A histidine at the end of a helix stands out at this site on the hemerythrin-like domain-containing protein from Archangium. It sits beside a leucine, on a largely helical surface where nonpolar patches lie among charged side chains. The binder is a 90-residue minibinder.

Target sequence: MDPIELLTRQHEEAEALFQRVAVASGDEKTHLFRRLAYLLTLHTQLEERFFYPEVKLAETSDLIQHSYDDHAEAKALISQLLHLEVGDMQFEPALISLRESVEAHVAEERSVLFPQVRRLLSAEHLLRLGHELERGVNELTQPGALPAVSHDSQLGAI

Starting binder: DDDDDFFFDEDLSDEEIREIFRKRREKRRKRFKALKELFQENPEEWIERFVKQALKHGFSPEEIEFFINVFYGPDADFIRLARRILRRLQ

All structures and outcomes here are model predictions, and none comes from an experiment. In the starting complex, binder helix 2 meets that pair of target residues, His83 and Leu82. Helix 1 places arginines against the target's Asp70, Glu73 and Glu108, while helix 3 lies across its Tyr38, Thr41 and Lys75. Each round mutates the incumbent, the best design so far, and is judged against it.

Round 1 tests F71L in binder helix 3, where Phe71 rests on target Lys75, Ile78 and Ser79. Predicted binding is essentially unchanged, and the starting design stays. Leucine reaches the same residues, which suggests that a branched nonpolar side chain serves here about as well as a ring.

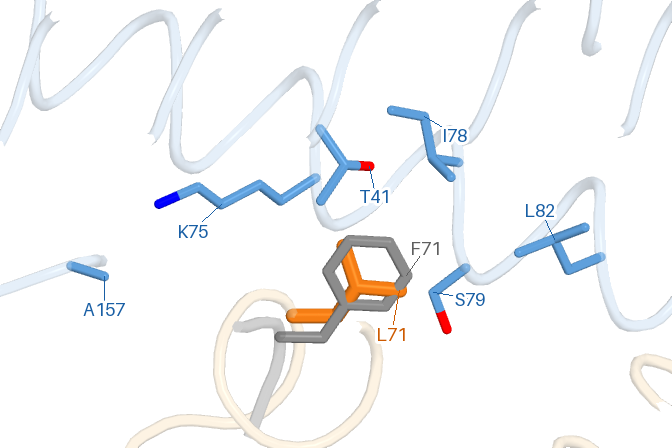
F71L near target Lys75, Ile78 and Ser79, with the old side chain gray, the new one orange and target residues blue, as in all close-ups. In every panel, a dashed line is a polar contact in that particular model; a bond that most other predictions lack is treated as absent in the text.

Round 2 makes V70A at the neighboring binder position, whose valine touches target Thr41, Gln45 and Lys75. The mutation is predicted to leave binding much as it was and is not kept. Alanine gives up Thr41 but still meets Gln45, and its backbone hydrogen-bonds to Lys75. The valine's extra bulk appears dispensable.

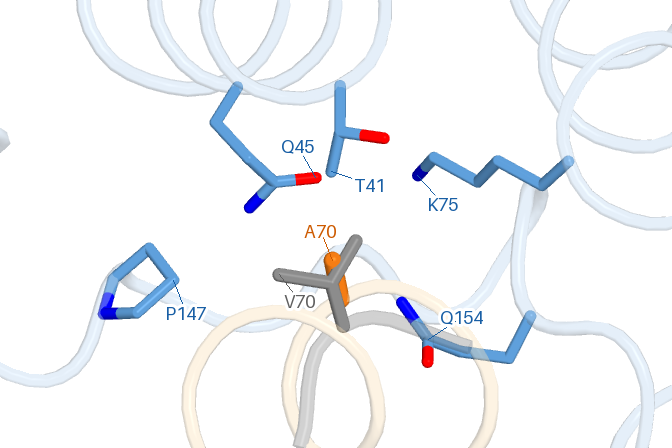
V70A with target Thr41, Gln45 and Lys75.

In round 3, V70Q replaces the same valine between target Thr41, Gln45 and Lys75. This is predicted to diminish binding. Glutamine contacts Thr41 and hydrogen-bonds to Gln45, but Lys75 drops away, and binder His57 loses target Leu82. Since alanine is tolerated, the new hydrogen bond may fail to repay the cost of fitting in a longer, polar side chain.

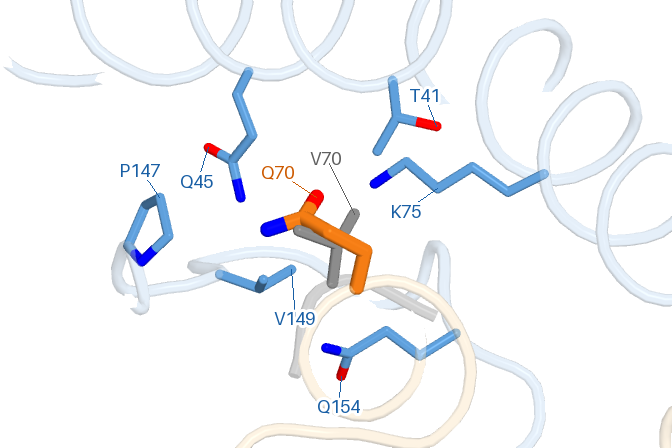
V70Q beside target Thr41, Gln45 and Lys75.

Round 4 introduces K36R in binder helix 1, where Lys36 only grazes Leu155 and Ile158 of the target's C-terminal tail. No appreciable change in binding is predicted, and the incumbent stands. Arginine settles against Ile158, but exchanging one long cation for another at this margin seems to matter little.

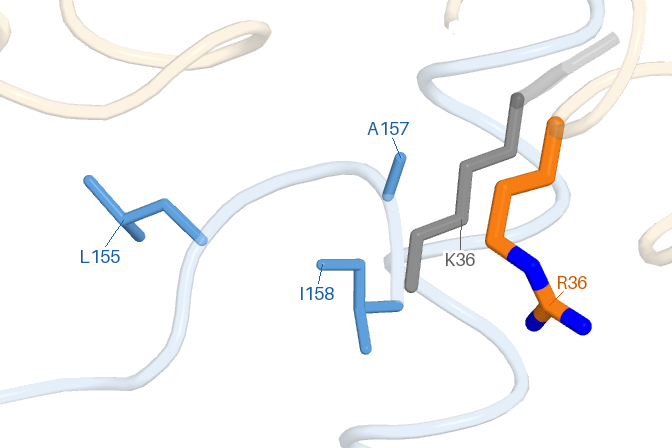
K36R near target Leu155, Ala157 and Ile158.

Round 5 tries F67R in binder helix 3, removing a ring that lies on target Ala37, Tyr38 and Thr41. The substitution is predicted to diminish binding sharply. The variant has no reliable placement on the target, so its contacts cannot be read. A charge is probably poorly accommodated on this uncharged patch, and target Arg34 nearby could add repulsion.

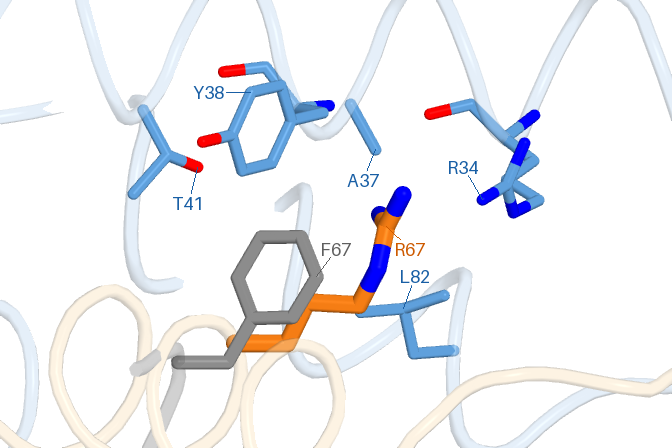
F67R overlaid on the earlier design's pose, with target Arg34, Ala37, Tyr38 and Thr41.

F67Y, in round 6, adds a hydroxyl to that ring over target Ala37, Tyr38 and Thr41. Binding is predicted to hold about level, so phenylalanine remains. Tyrosine contacts Ala37, Thr41 and Leu82 and hydrogen-bonds to the Tyr38 backbone. The binder also shifts, trading some helix 1 contacts for others. Retaining a ring of similar size plausibly preserves the fit.

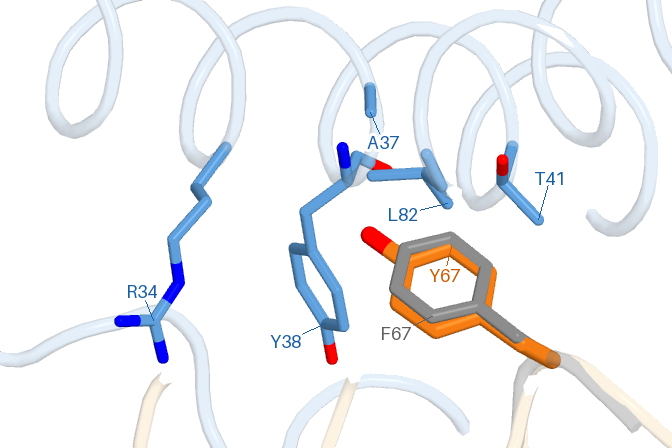
F67Y among target Ala37, Tyr38, Thr41 and Leu82.

Round 7 tests F66W, also in helix 3, where binder Phe66 covers target Tyr38, Thr41 and Leu42. The mutation is predicted to boost binding, and the variant becomes the incumbent. Tryptophan keeps those partners and extends to target Pro147, so the broader ring likely buries more nonpolar surface. Elsewhere, binder Arg29 gains contacts with target His66, Asp69 and Asp70, while binder Glu63 loses its salt bridge to Arg34. The gain may therefore not be wholly local.

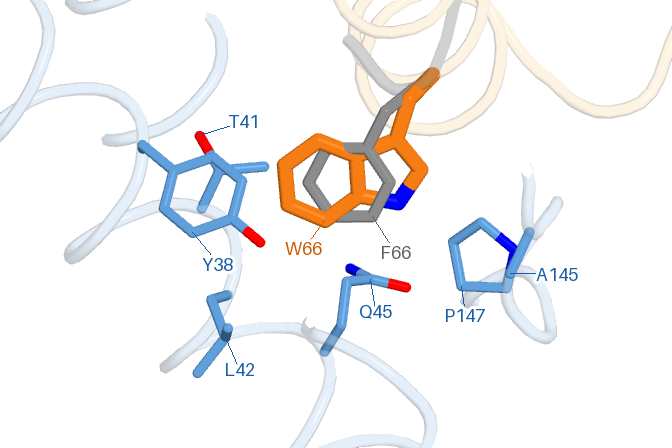
F66W with target Tyr38, Thr41, Leu42 and Pro147.

Round 8 adds F21Y to the Trp66 design. Binder Phe21, in helix 1, lies against target Ala107, Glu108 and Val112. A drop in predicted binding follows, and the mutation is discarded. Tyrosine retains only Glu108, and binder Arg29 loses its recently gained contacts. The hydroxyl may draw the ring away from the nonpolar alanine and valine.

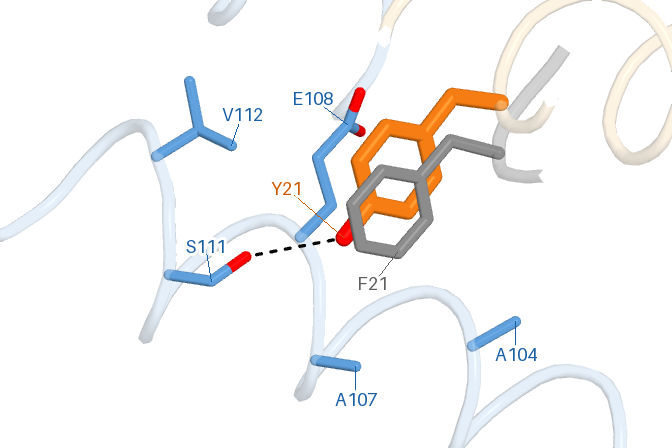
F21Y near target Ala107, Glu108 and Val112.

In round 9, Y72V replaces a binder helix 3 tyrosine that hydrogen-bonds to target Ser79 and leans on Leu155. The change is predicted to diminish binding substantially. Valine merely brushes Ile158, and binder Phe32, Asn69 and Phe71 lose contacts with Gln154 or Leu155 in the target's tail. Valine lacks both the reach and the hydroxyl of tyrosine and is less suited to a helix, and any of these could contribute.

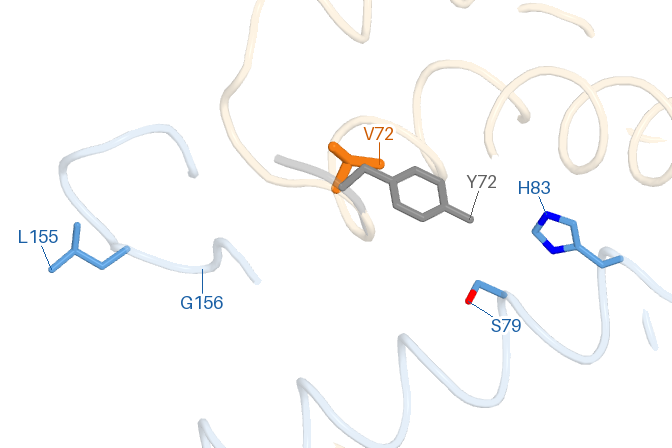
Y72V with target Ser79, His83 and Leu155.

Round 10 makes F67D at the binder phenylalanine that now contacts target Ala37 and Thr41. Predicted binding falls steeply, and no dependable complex emerges. Both charge signs have now fared badly here, which points to the loss of the nonpolar ring and the cost of burying a charge more than to repulsion from any one neighbor.

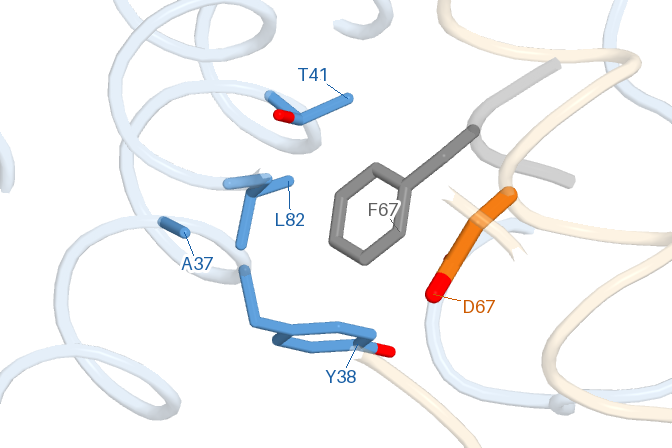
F67D overlaid on the earlier design's pose, with target Ala37, Tyr38, Thr41 and Leu82.

Round 11 tries F67W, again replacing the ring on target Ala37 and Thr41. Tryptophan is predicted to diminish binding, though less severely than the charged residues. It touches Ala37, Ile78 and Leu82 but leaves Thr41, and binder His57 loses target Phe33. The space seems sized for a single ring, at least with Trp66 next door.

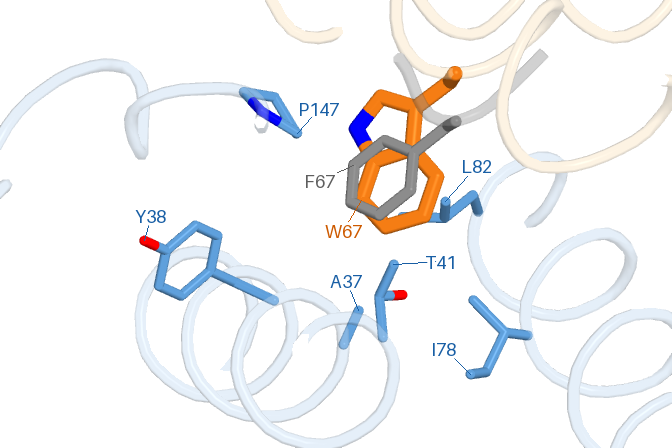
F67W among target Ala37, Thr41, Ile78 and Leu82.

Round 12 introduces F50Y in binder helix 2. Phe50 sits against target Ser79, Leu82 and His83, and its backbone hydrogen-bonds to His83. The mutation is predicted to diminish binding greatly, and the variant cannot be placed with confidence. One possible reading is that the ring is too tightly enclosed to admit a hydroxyl.

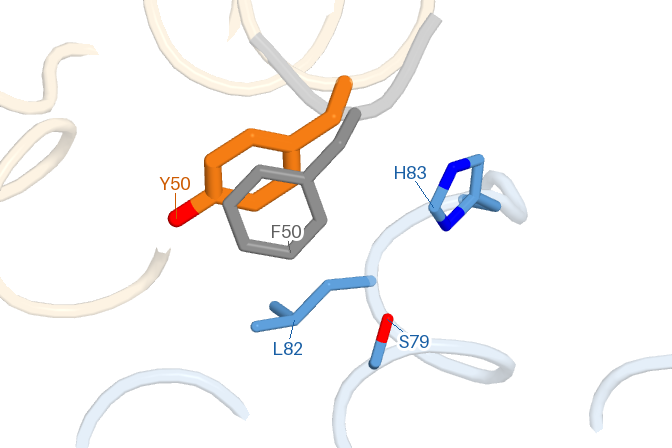
F50Y overlaid on the earlier design's pose, with target Ser79, Leu82 and His83.

K56S, in round 13, replaces the helix 2 lysine that forms a salt bridge with target Glu85. A large loss of binding is predicted. Serine makes no lasting contact with the target, and binder Arg29 again parts from His66, Asp69 and Asp70. Removing the charge pair is a plausible cause, although serine's weaker helix preference could also play a part.

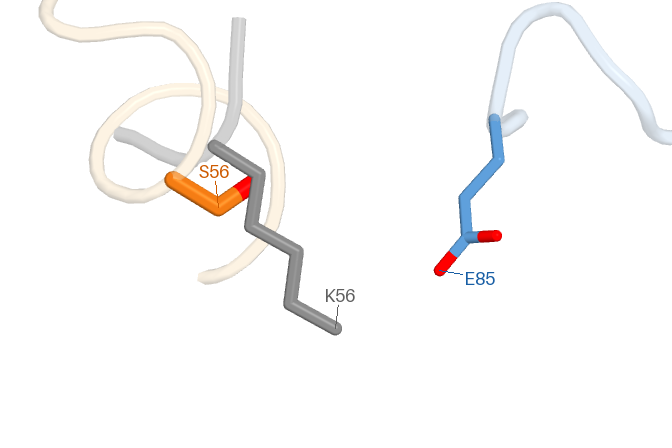
K56S near target Glu85.

Round 14 tests F59V in the loop between binder helices 2 and 3, where Phe59 contacts target Arg34 and Leu82. The model predicts that this diminishes binding severely, and it finds no trustworthy arrangement of the complex. Valine is nonpolar too, but is probably too short to span the arginine and leucine as the ring does.

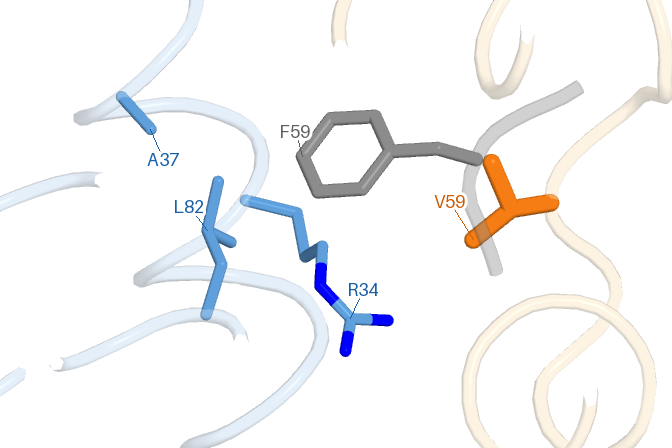
F59V with target Arg34, Ala37 and Leu82.

Round 15 makes H57F at the end of binder helix 2. His57 touches target Phe33 and Leu82 and hydrogen-bonds to the backbone of Leu84. The exchange is predicted to boost binding, and it joins F66W in the incumbent. Phenylalanine cannot make that hydrogen bond, but it keeps Phe33 and Leu82 and adds Thr30 and Val86. Filling this mostly nonpolar recess apparently outweighs both the lost bond and some lost helix 1 contacts.

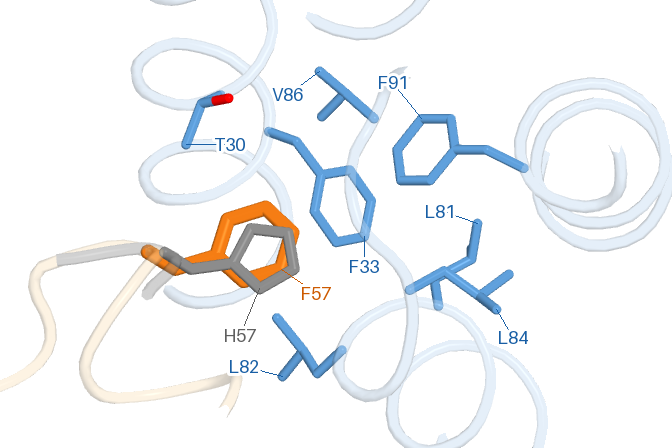
H57F among target Thr30, Phe33, Leu82, Leu84 and Val86.

Round 16 applies P74D to the F66W+H57F design. Binder Pro74, in the loop after helix 3, has only a glancing contact with target Gln154. The mutation is predicted to diminish binding markedly and is dropped. Aspartate finds no stable partner and the binder shifts, losing the Phe50 backbone bond to target His83, the Phe71 contact with Leu82 and the Tyr72 contact with Ser79. Proline's own contact cannot explain so large an effect, but its rigidity may help position the nearby helices.

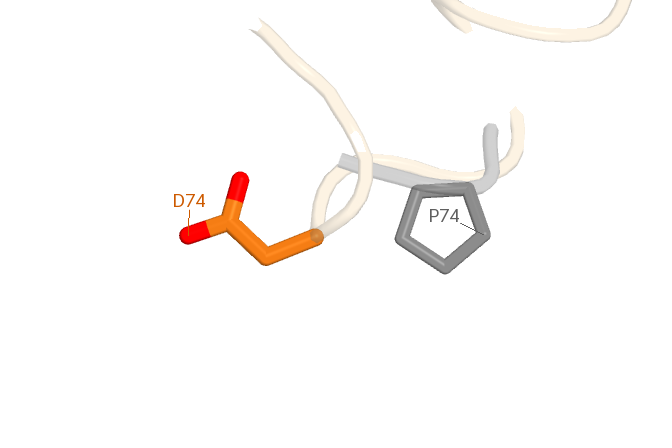
P74D, with the old binder overlaid on the new pose and no target residue close enough to draw.

Round 17 tries F6L in the binder's N-terminal loop, where Phe6 has no persistent target contact in the incumbent. Predicted binding scarcely moves, and the incumbent is retained. Leucine touches target Glu103 and Ala104 and binder Phe21 regains contacts, while Trp66 loses target Pro147. These changes may offset one another, or the loop may simply contribute little.

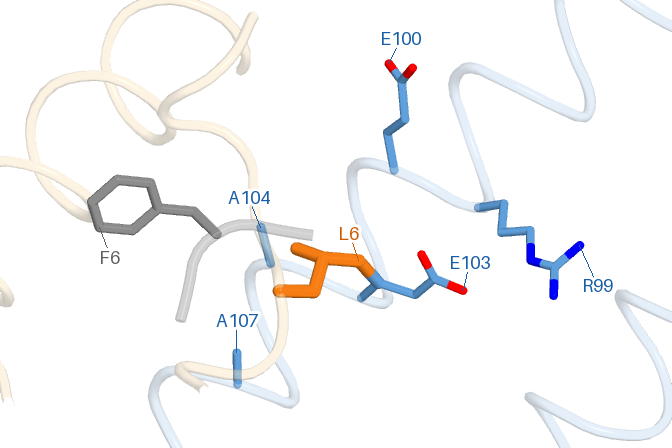
F6L near target Glu103 and Ala104.

The best design overall is F66W+H57F. It is predicted to bind far better than the starting design, and its interface is modelled with confidence.

Final binder: DDDDDFFFDEDLSDEEIREIFRKRREKRRKRFKALKELFQENPEEWIERFVKQALKFGFSPEEIEWFINVFYGPDADFIRLARRILRRLQ

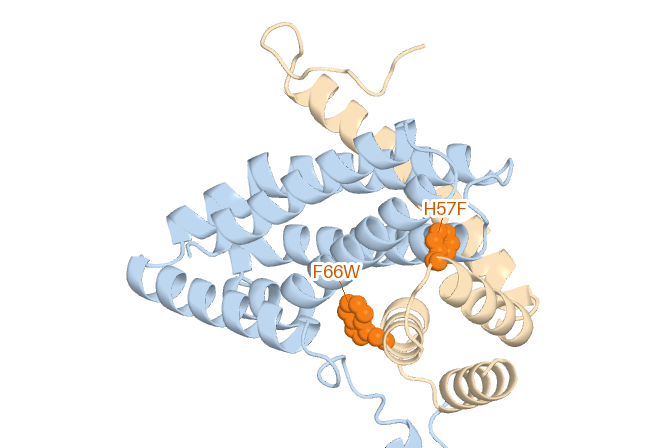
The whole final complex, with the target pale blue, the binder pale orange and the side chains that differ from the start as orange spheres.

For this target, the predictions favor aromatic side chains around Leu82 and His83 and along the helix bearing Tyr38 and Thr41, each matched to its space. Binder position 57 favors phenylalanine over histidine in the recess formed by target Thr30, Phe33, Leu82 and Val86. Position 66 favors tryptophan over phenylalanine on Tyr38, Thr41 and Leu42. Positions 50 and 59 call for phenylalanine, position 67 for phenylalanine or tyrosine, and position 72 for tyrosine's reach to Ser79. There is more latitude at position 71, which accepts leucine, at position 70, which accepts alanine, and at the peripheral positions 6 and 36.

Polar contacts flank this core. Binder Arg25 and Arg28 pair with the target's acidic Asp70, Glu73 and Glu108, and Trp46 and Gln53 engage His83, although none of these binder positions is tested by mutation. The predictions also favor keeping Lys56 and Pro74, even though neither is a prominent contact in the final model. They disfavor a charge or a tryptophan at position 67, an added hydroxyl at 21 or 50, glutamine at 70, and shrinking the ring at 59 or 72 to valine.